Side-chain replacements in a nanobody directed at the PdxR helix-turn-helix domain

An arginine at the end of a helix marked one edge of the site studied here, beside a shallow patch of leucines and isoleucine. The target was the GntR-type helix-turn-helix domain of PdxR, a regulator of pyridoxine biosynthesis in Corynebacterium glutamicum, and the binder was a nanobody. Nothing was measured: all structures and effects on binding were computed.

Target sequence: TSIPTQLTEQIRRLVARGILTPGDPLPSSRSLSTQLGVSRGSVVTAYDQLAGEGYLSTARGSGTTINPD

Starting nanobody: DVQLVESGGGSVQAGGSLRLSCAASGKTSSINAMGWFRQAPGKEREGVAAGITSSGNTYYADSVKGRFTVSLDNAENTVYLQMNSLKPEDTALYYCAAFEHVLPNLFTAKSVDYWGQGTQVTVSS

Structure prediction before any mutation:
Amino acid sequence: TSIPTQLTEQIRRLVARGILTPGDPLPSSRSLSTQLGVSRGSVVTAYDQLAGEGYLSTARGSGTTINPD
Amino acid sequence: DVQLVESGGGSVQAGGSLRLSCAASGKTSSINAMGWFRQAPGKEREGVAAGITSSGNTYYADSVKGRFTVSLDNAENTVYLQMNSLKPEDTALYYCAAFEHVLPNLFTAKSVDYWGQGTQVTVSS
Repeated sequence: TSIPTQLTEQIRRLVARGILTPGDPLPSSRSLSTQLGVSRGSVVTAYDQLAGEGYLSTARGSGTTINPD
Repeated sequence: DVQLVESGGGSVQAGGSLRLSCAASGKTSSINAMGWFRQAPGKEREGVAAGITSSGNTYYADSVKGRFTVSLDNAENTVYLQMNSLKPEDTALYYCAAFEHVLPNLFTAKSVDYWGQGTQVTVSS
């Protein structure tokens, strides 16, 4: 299973369990890629997938946060 | 399901060392990080150290940095905690923990997916 797919699944599960709640921040793709030792592109791909599914939003200067829904 | 079994606890004098081990068995492919928490009498369970299985990156509580080292043996699905320069304040029940995620800011008790039974560490002055 690819890194982007794994991250997407892990974050979905954390939301489903109530560990990540609306408005909670996620690390930037740059910071998380460094923390995990993976390519930034892998994290960006996962974040883009989650944004397309409605789980998170990224705003310039505001970072990435969990959506209300 | 995943089962975690700790070993290596015991009693030592201040300044001494102990090495804890925790072996995971069962559906271990779902484990993305492993680590250690501790709970002293009358206190909340607190994170001590954790490592991400894929990257080997490690994270530590400020109170143990420089004294404790977490390491992972992915072939044996085992996490270790080398505890050096032990202090009476380190006395606690130490729990192995496994996470099905890799978000380091969420290596907290609430996000733990599997817990061990705990192993006692007692440091006497």

Residues were numbered sequentially along each chain, without an antibody numbering scheme. The binder's CDR3 made most of the starting contacts, covering the target's L14, I19, L20 and L32 and pairing with its R13 and R17. CDR2 met the target's Q35 and L36, and CDR1 reached its Q10. Every mutant was made from, and compared with, the best design so far.

Introducing D113Q into the binder's CDR3 sharply decreased its predicted affinity. The aspartate had formed salt bridges with the target's R13 and R17, which a neutral glutamine could not reproduce. The mutant could not be placed reliably on the target, however, so it was unclear whether the lost charge or the longer side chain was at fault. It was discarded.

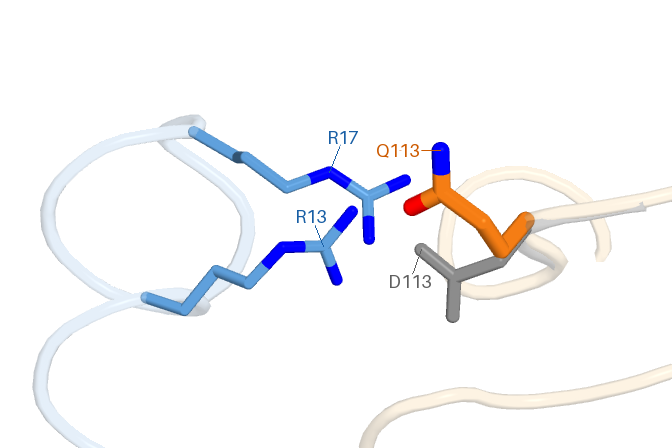
D113Q, laid onto the earlier design's pose beside R13 and R17, with the old side chain in gray, the new one in orange and target residues in blue. Only one of the repeated predictions is pictured each time, with dashes for its possible hydrogen bonds; the discussion ignores those that don't recur across predictions.

Once S111K was made in CDR3, the binder was expected to grip the target far more loosely, and the replacement was dropped. The small serine had rested against the target's I19, whereas the mutant had no dependable binding geometry. A long, positive lysine may have been hard to accommodate near I19 and the target's R17.

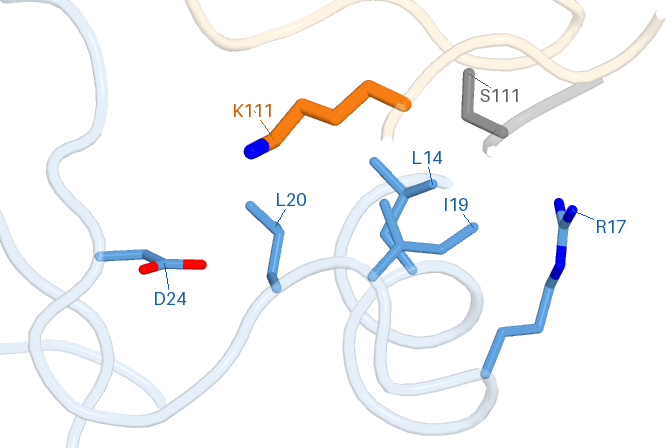
S111K with the target's L14, R17, I19, L20 and D24.

Predicted binding strength for the CDR2 mutant N57Y was higher than for the starting design. Asparagine had hydrogen-bonded to the backbone of the target's Q35; tyrosine instead lay against that residue, and the binder's N105 gained a hydrogen bond to the backbone of the target's P25. The broad ring may have settled the interface better than one polar contact had. This mutant became the best design so far.

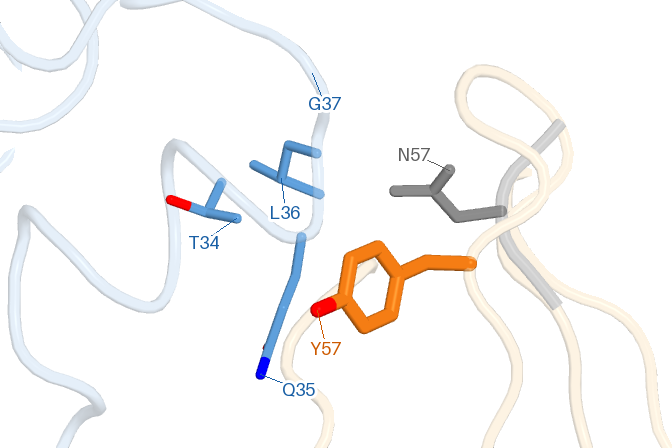
N57Y with the target's T34, Q35, L36 and G37.

N32S, in CDR1, was predicted to be neutral for binding. In the best design so far, the asparagine only grazed the target's Q10. Serine formed a hydrogen bond to it, and the binder's H101 also came against it, but these contacts brought no evident advantage, and N32 was retained.

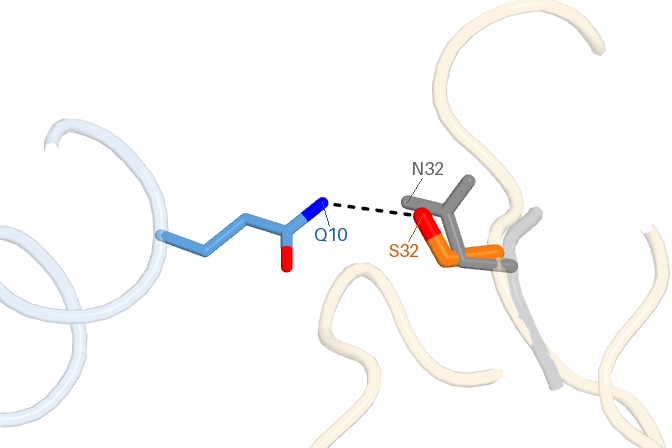
N32S with the target's Q10.

The next mutant combined Y59R in CDR2 with N105Q and L106Y in CDR3, and its modeled binding far surpassed that of the best design so far. R59 gave up the tyrosine's hydrogen bond and packing with the target's Q35 and found no lasting partner. Q105 kept the hydrogen bond to the P25 backbone but no longer touched P27. Y106 preserved the leucine's contact with the target's L20 and added a second hydrogen bond to the P25 backbone, a natural pairing for a nonpolar ring tipped with a hydroxyl. Elsewhere, the backbone of the binder's K110 gained a hydrogen bond to R17, while that of V102 lost one to Q10. No single replacement could be credited, and all three were carried forward.

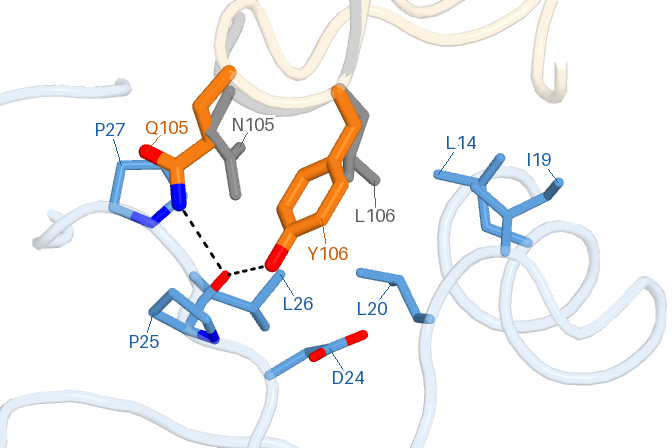
L106Y and N105Q with the target's L14, I19, L20 and D24 to P27.

Introducing S111W greatly decreased the predicted affinity. The serine's contact with the target's I19 gave way to a complex too uncertain to interpret. Although tryptophan often suits a nonpolar neighbor, its bulk probably exceeded the space available, and the serine stayed.

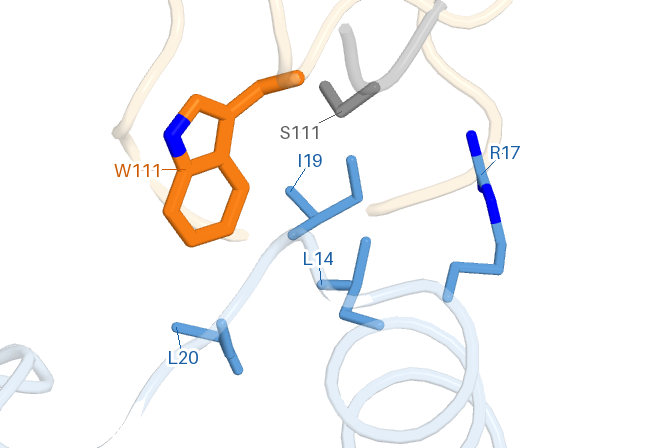
S111W with the target's L14, R17, I19 and L20.

With I52L in CDR2, the binder was expected to hold the target about as tightly as before. Leucine leaned on the target's L36 just as isoleucine had, and the binder's V102 picked up contact with Q10. The two equally sized hydrophobic side chains appeared interchangeable here, and I52 was kept.

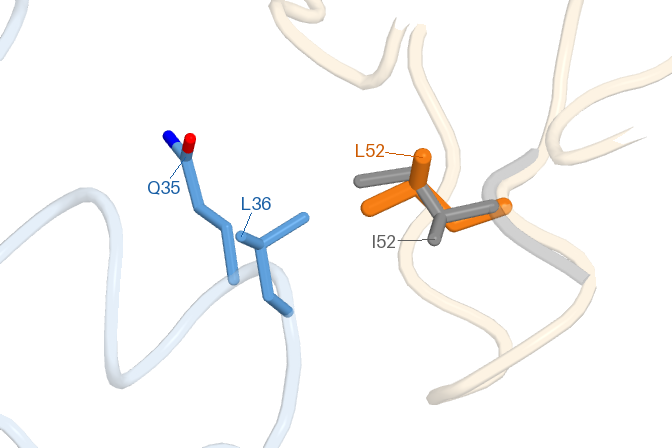
I52L with the target's Q35 and L36.

Computed binding strength for Y106G was much lower than for the best design so far. Glycine lost both the packing against the target's L20 and the hydrogen bond to its P25 backbone, and the binder's I52 slipped away from L36. New contacts from the binder's H101 and V102 to Q10 did not compensate. The tyrosine thus appeared to anchor CDR3 to this target loop, and it was retained.

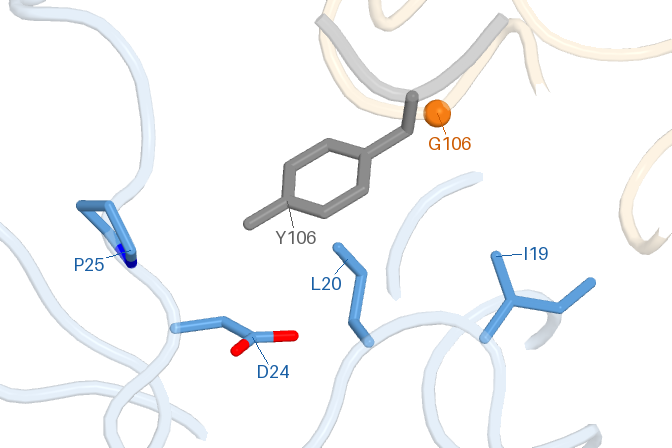
Y106G with the target's I19, L20, D24 and P25.

Together, I52E, L103I and Y106N were predicted to be strongly unfavorable for binding. The original residues had covered the target's L36 (from I52), L14, P27 and L32 (from L103), and L20 and P25 (from Y106); no trustworthy arrangement emerged for the mutant. A charge beside a leucine, altered branching and a missing ring could each have contributed. All three were rejected.

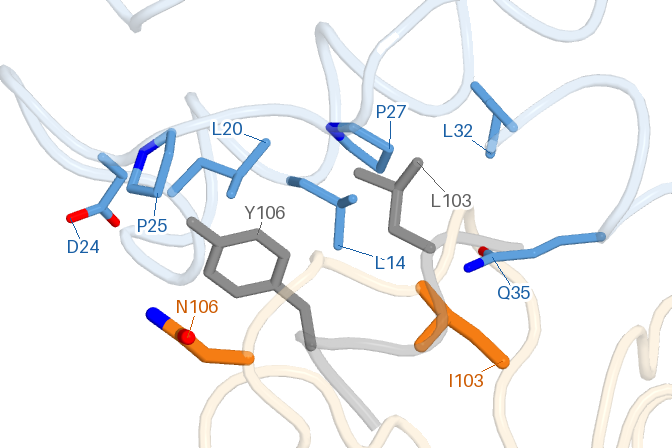
L103I and Y106N with target residues including L14, L20, P25, P27 and L32.

Predicted binding by the CDR3 mutant P104T surpassed that of the best design so far. Proline had simply rested against the target's Q35, whereas threonine formed a hydrogen bond with it. The binder's H101 also met Q10, and the V102 backbone regained its hydrogen bond to that residue. A hydroxyl plausibly suited the polar glutamine, and removing the proline may have let the loop relax. P104T was carried forward.

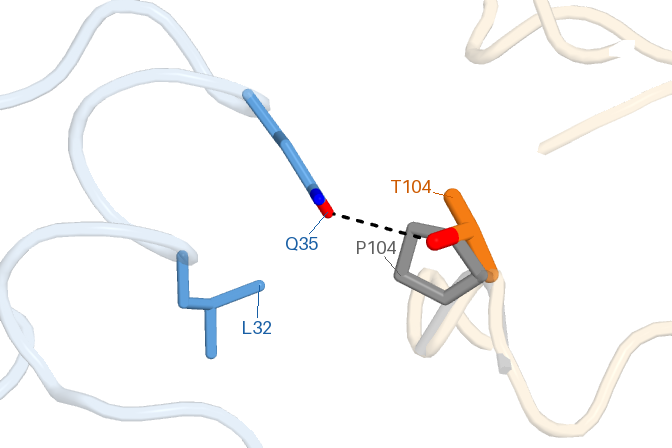
P104T with the target's L32 and Q35.

Introducing Y106N alone decreased the predicted affinity. Asparagine touched the target's I19 but kept neither the tyrosine's contact with L20 nor its hydrogen bond to the P25 backbone. As with glycine, the shorter residue seemed unable to span both partners, so Y106 remained.

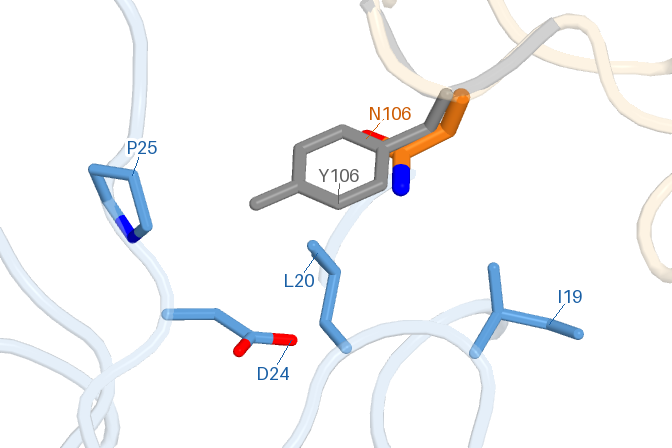
Y106N with the target's I19, L20, D24 and P25.

Once L103E was made, the binder was expected to grip far more weakly, and the mutant was set aside. The leucine had nestled among the target's L14, P27 and L32, while the glutamate version found no convincing position on the target. Burying a carboxylate among these nonpolar residues would probably have cost hydration without supplying a compensating charge.

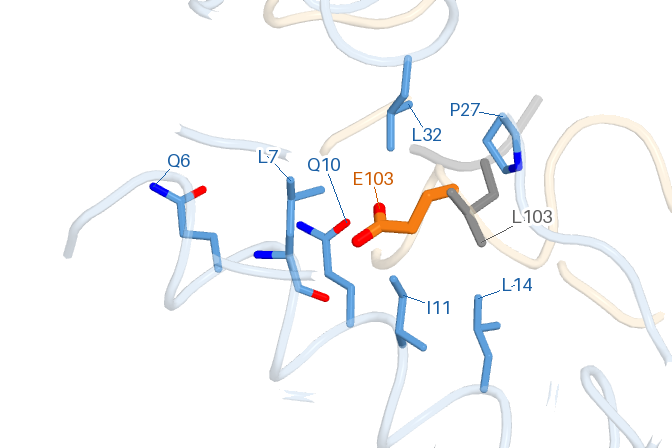
L103E, laid onto the earlier design's pose, with target residues including L14, P27 and L32.

Modeled binding strength for D113G was level with that of the best design so far. Both salt bridges, to the target's R13 and R17, disappeared, and the only gain was contact between the binder's Y106 and the target's P25. The charge was therefore apparently dispensable in this design. The contacts did not explain why glutamine had fared so much worse, though the side chain and the parent design both differed. D113 was kept.

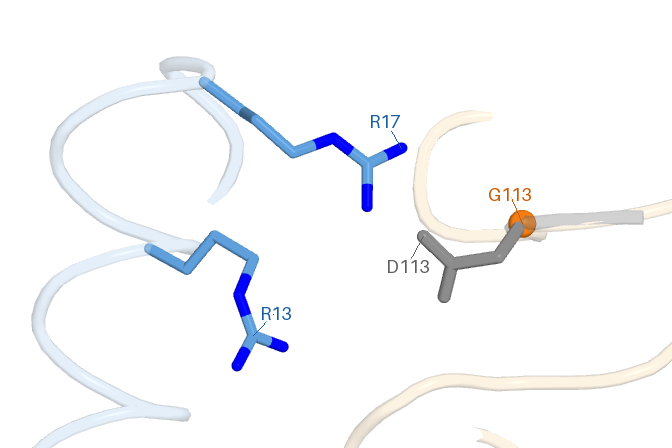
D113G with the target's R13 and R17.

Y57H was neutral for binding in the predictions. Histidine lay against the target's Q35 as tyrosine had, although the binder's T104 lost its hydrogen bond to that residue. Either flat ring seemed able to cover the glutamine, and Y57 stayed in place.

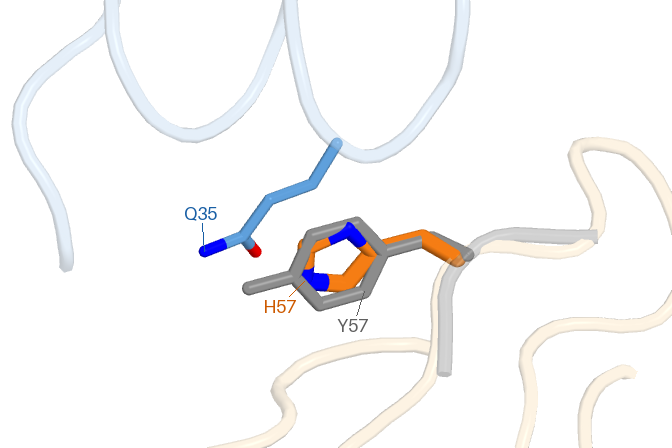
Y57H with the target's Q35.

Computed binding by S111T trailed far behind that of the best design so far. Threonine still touched the target's I19, and the binder's I52 gained contact with Q35, but the K110 backbone lost its hydrogen bond to R17. Even one added methyl group may have displaced this stretch of CDR3, and the replacement was not adopted.

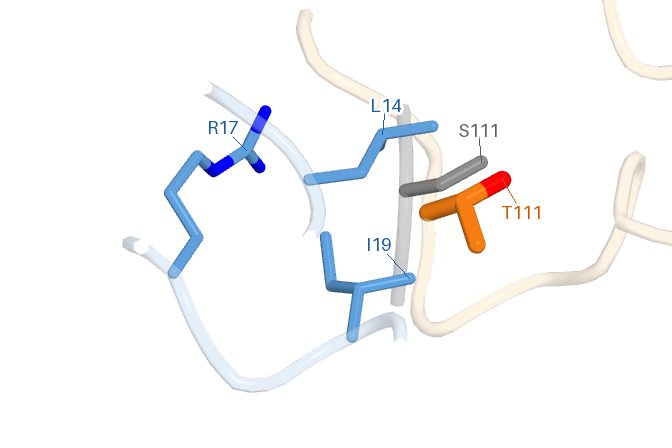
S111T with the target's L14, R17 and I19.

Introducing V102L, L103Y and D113Y together greatly decreased the predicted affinity. V102 had touched the target's L36 and bonded through its backbone to Q10, L103 had filled the space among L14, P27 and L32, and D113 had paired with R13 and R17. The mutant's placement was unreliable. Three larger side chains may have crowded the interface, but their effects could not be separated, and none was kept.

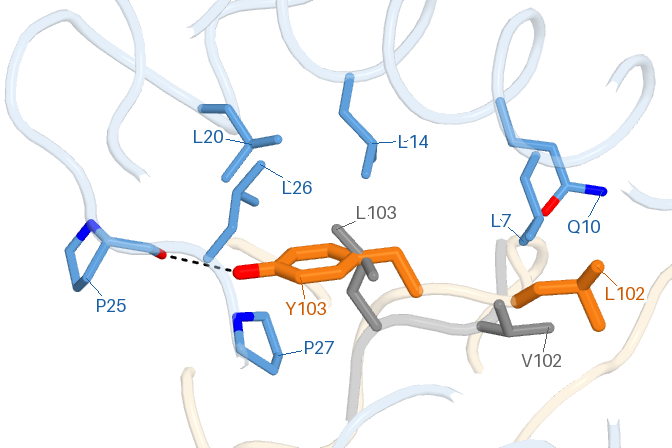
L103Y and V102L with target residues including Q10, L14 and P27.

With S54G in CDR2, the expected grip on the target was about the same. Serine had only brushed the target's L36, and glycine made no persistent contact. The binder's I52 gained contact with Q35, while Q105 lost its hydrogen bond to the P25 backbone. The position seemed peripheral, and S54 was retained.

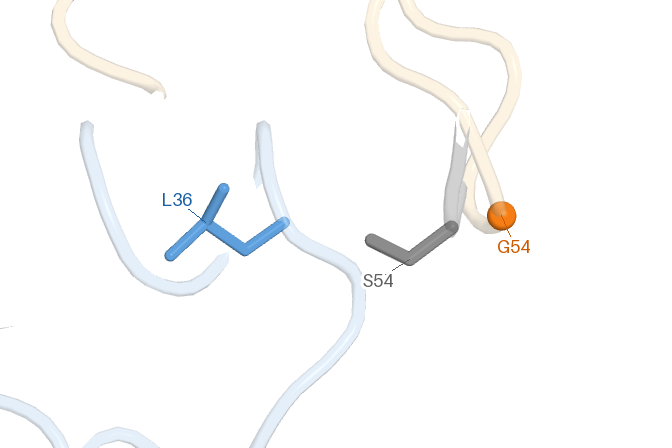
S54G with the target's L36.

Predicted binding strength for S111D was far lower than for the best design so far, and the mutant was discarded. Aspartate stayed against the target's I19 but formed no salt bridge with nearby R17, and the K110 backbone again lost its hydrogen bond to that arginine. Positive, negative, aromatic and small branched replacements had all fared badly, suggesting that space was the main constraint.

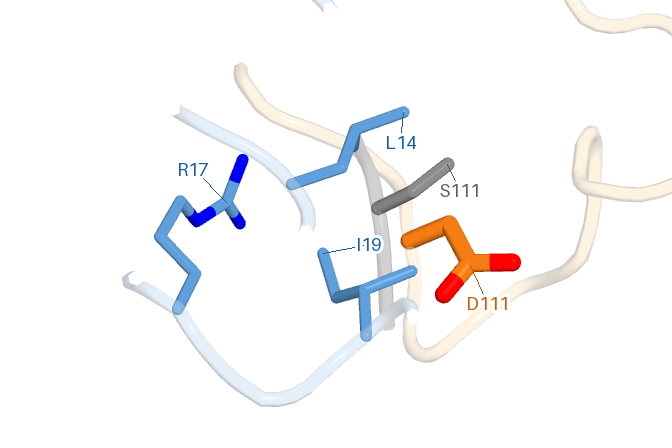
S111D with the target's L14, R17 and I19.

The best design overall carried N57Y, Y59R, P104T, N105Q and L106Y. It was predicted to bind far better than the starting nanobody, with a confidently modeled interface.

Final nanobody: DVQLVESGGGSVQAGGSLRLSCAASGKTSSINAMGWFRQAPGKEREGVAAGITSSGYTRYADSVKGRFTVSLDNAENTVYLQMNSLKPEDTALYYCAAFEHVLTQYFTAKSVDYWGQGTQVTVSS

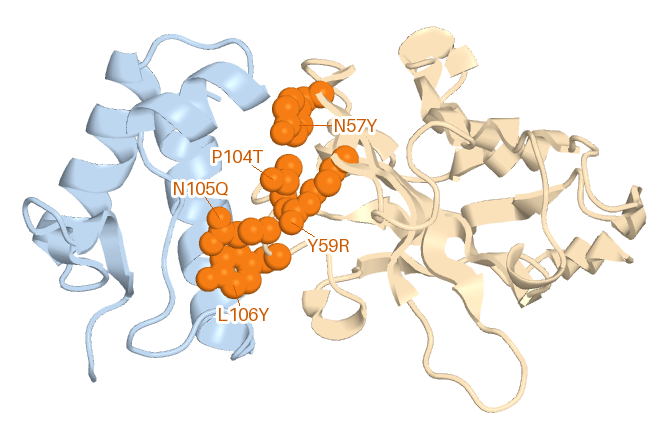
The final complex, with the target in pale blue, the binder in pale orange and side chains that differ from the start as orange spheres.

Overall, the predictions favored an interface carried by CDR3: leucine at binder position 103 among the target's L14, P27 and L32, tyrosine at 106 spanning L20 and the P25 backbone, and a small serine at 111 against I19, with the neighboring K110 backbone bonded to R17. Around the target's Q35 and L36, they favored a hydrogen-bonding threonine at binder position 104, a flat ring at 57 and an aliphatic residue at 52. Binder positions 32 and 54 tolerated the smaller residues tried, and 113 accepted glycine despite losing its salt bridges, although glutamine there fared badly in the starting design. The changes most clearly disfavored were a negative charge at 103, a short side chain at 106 and anything larger than serine at 111.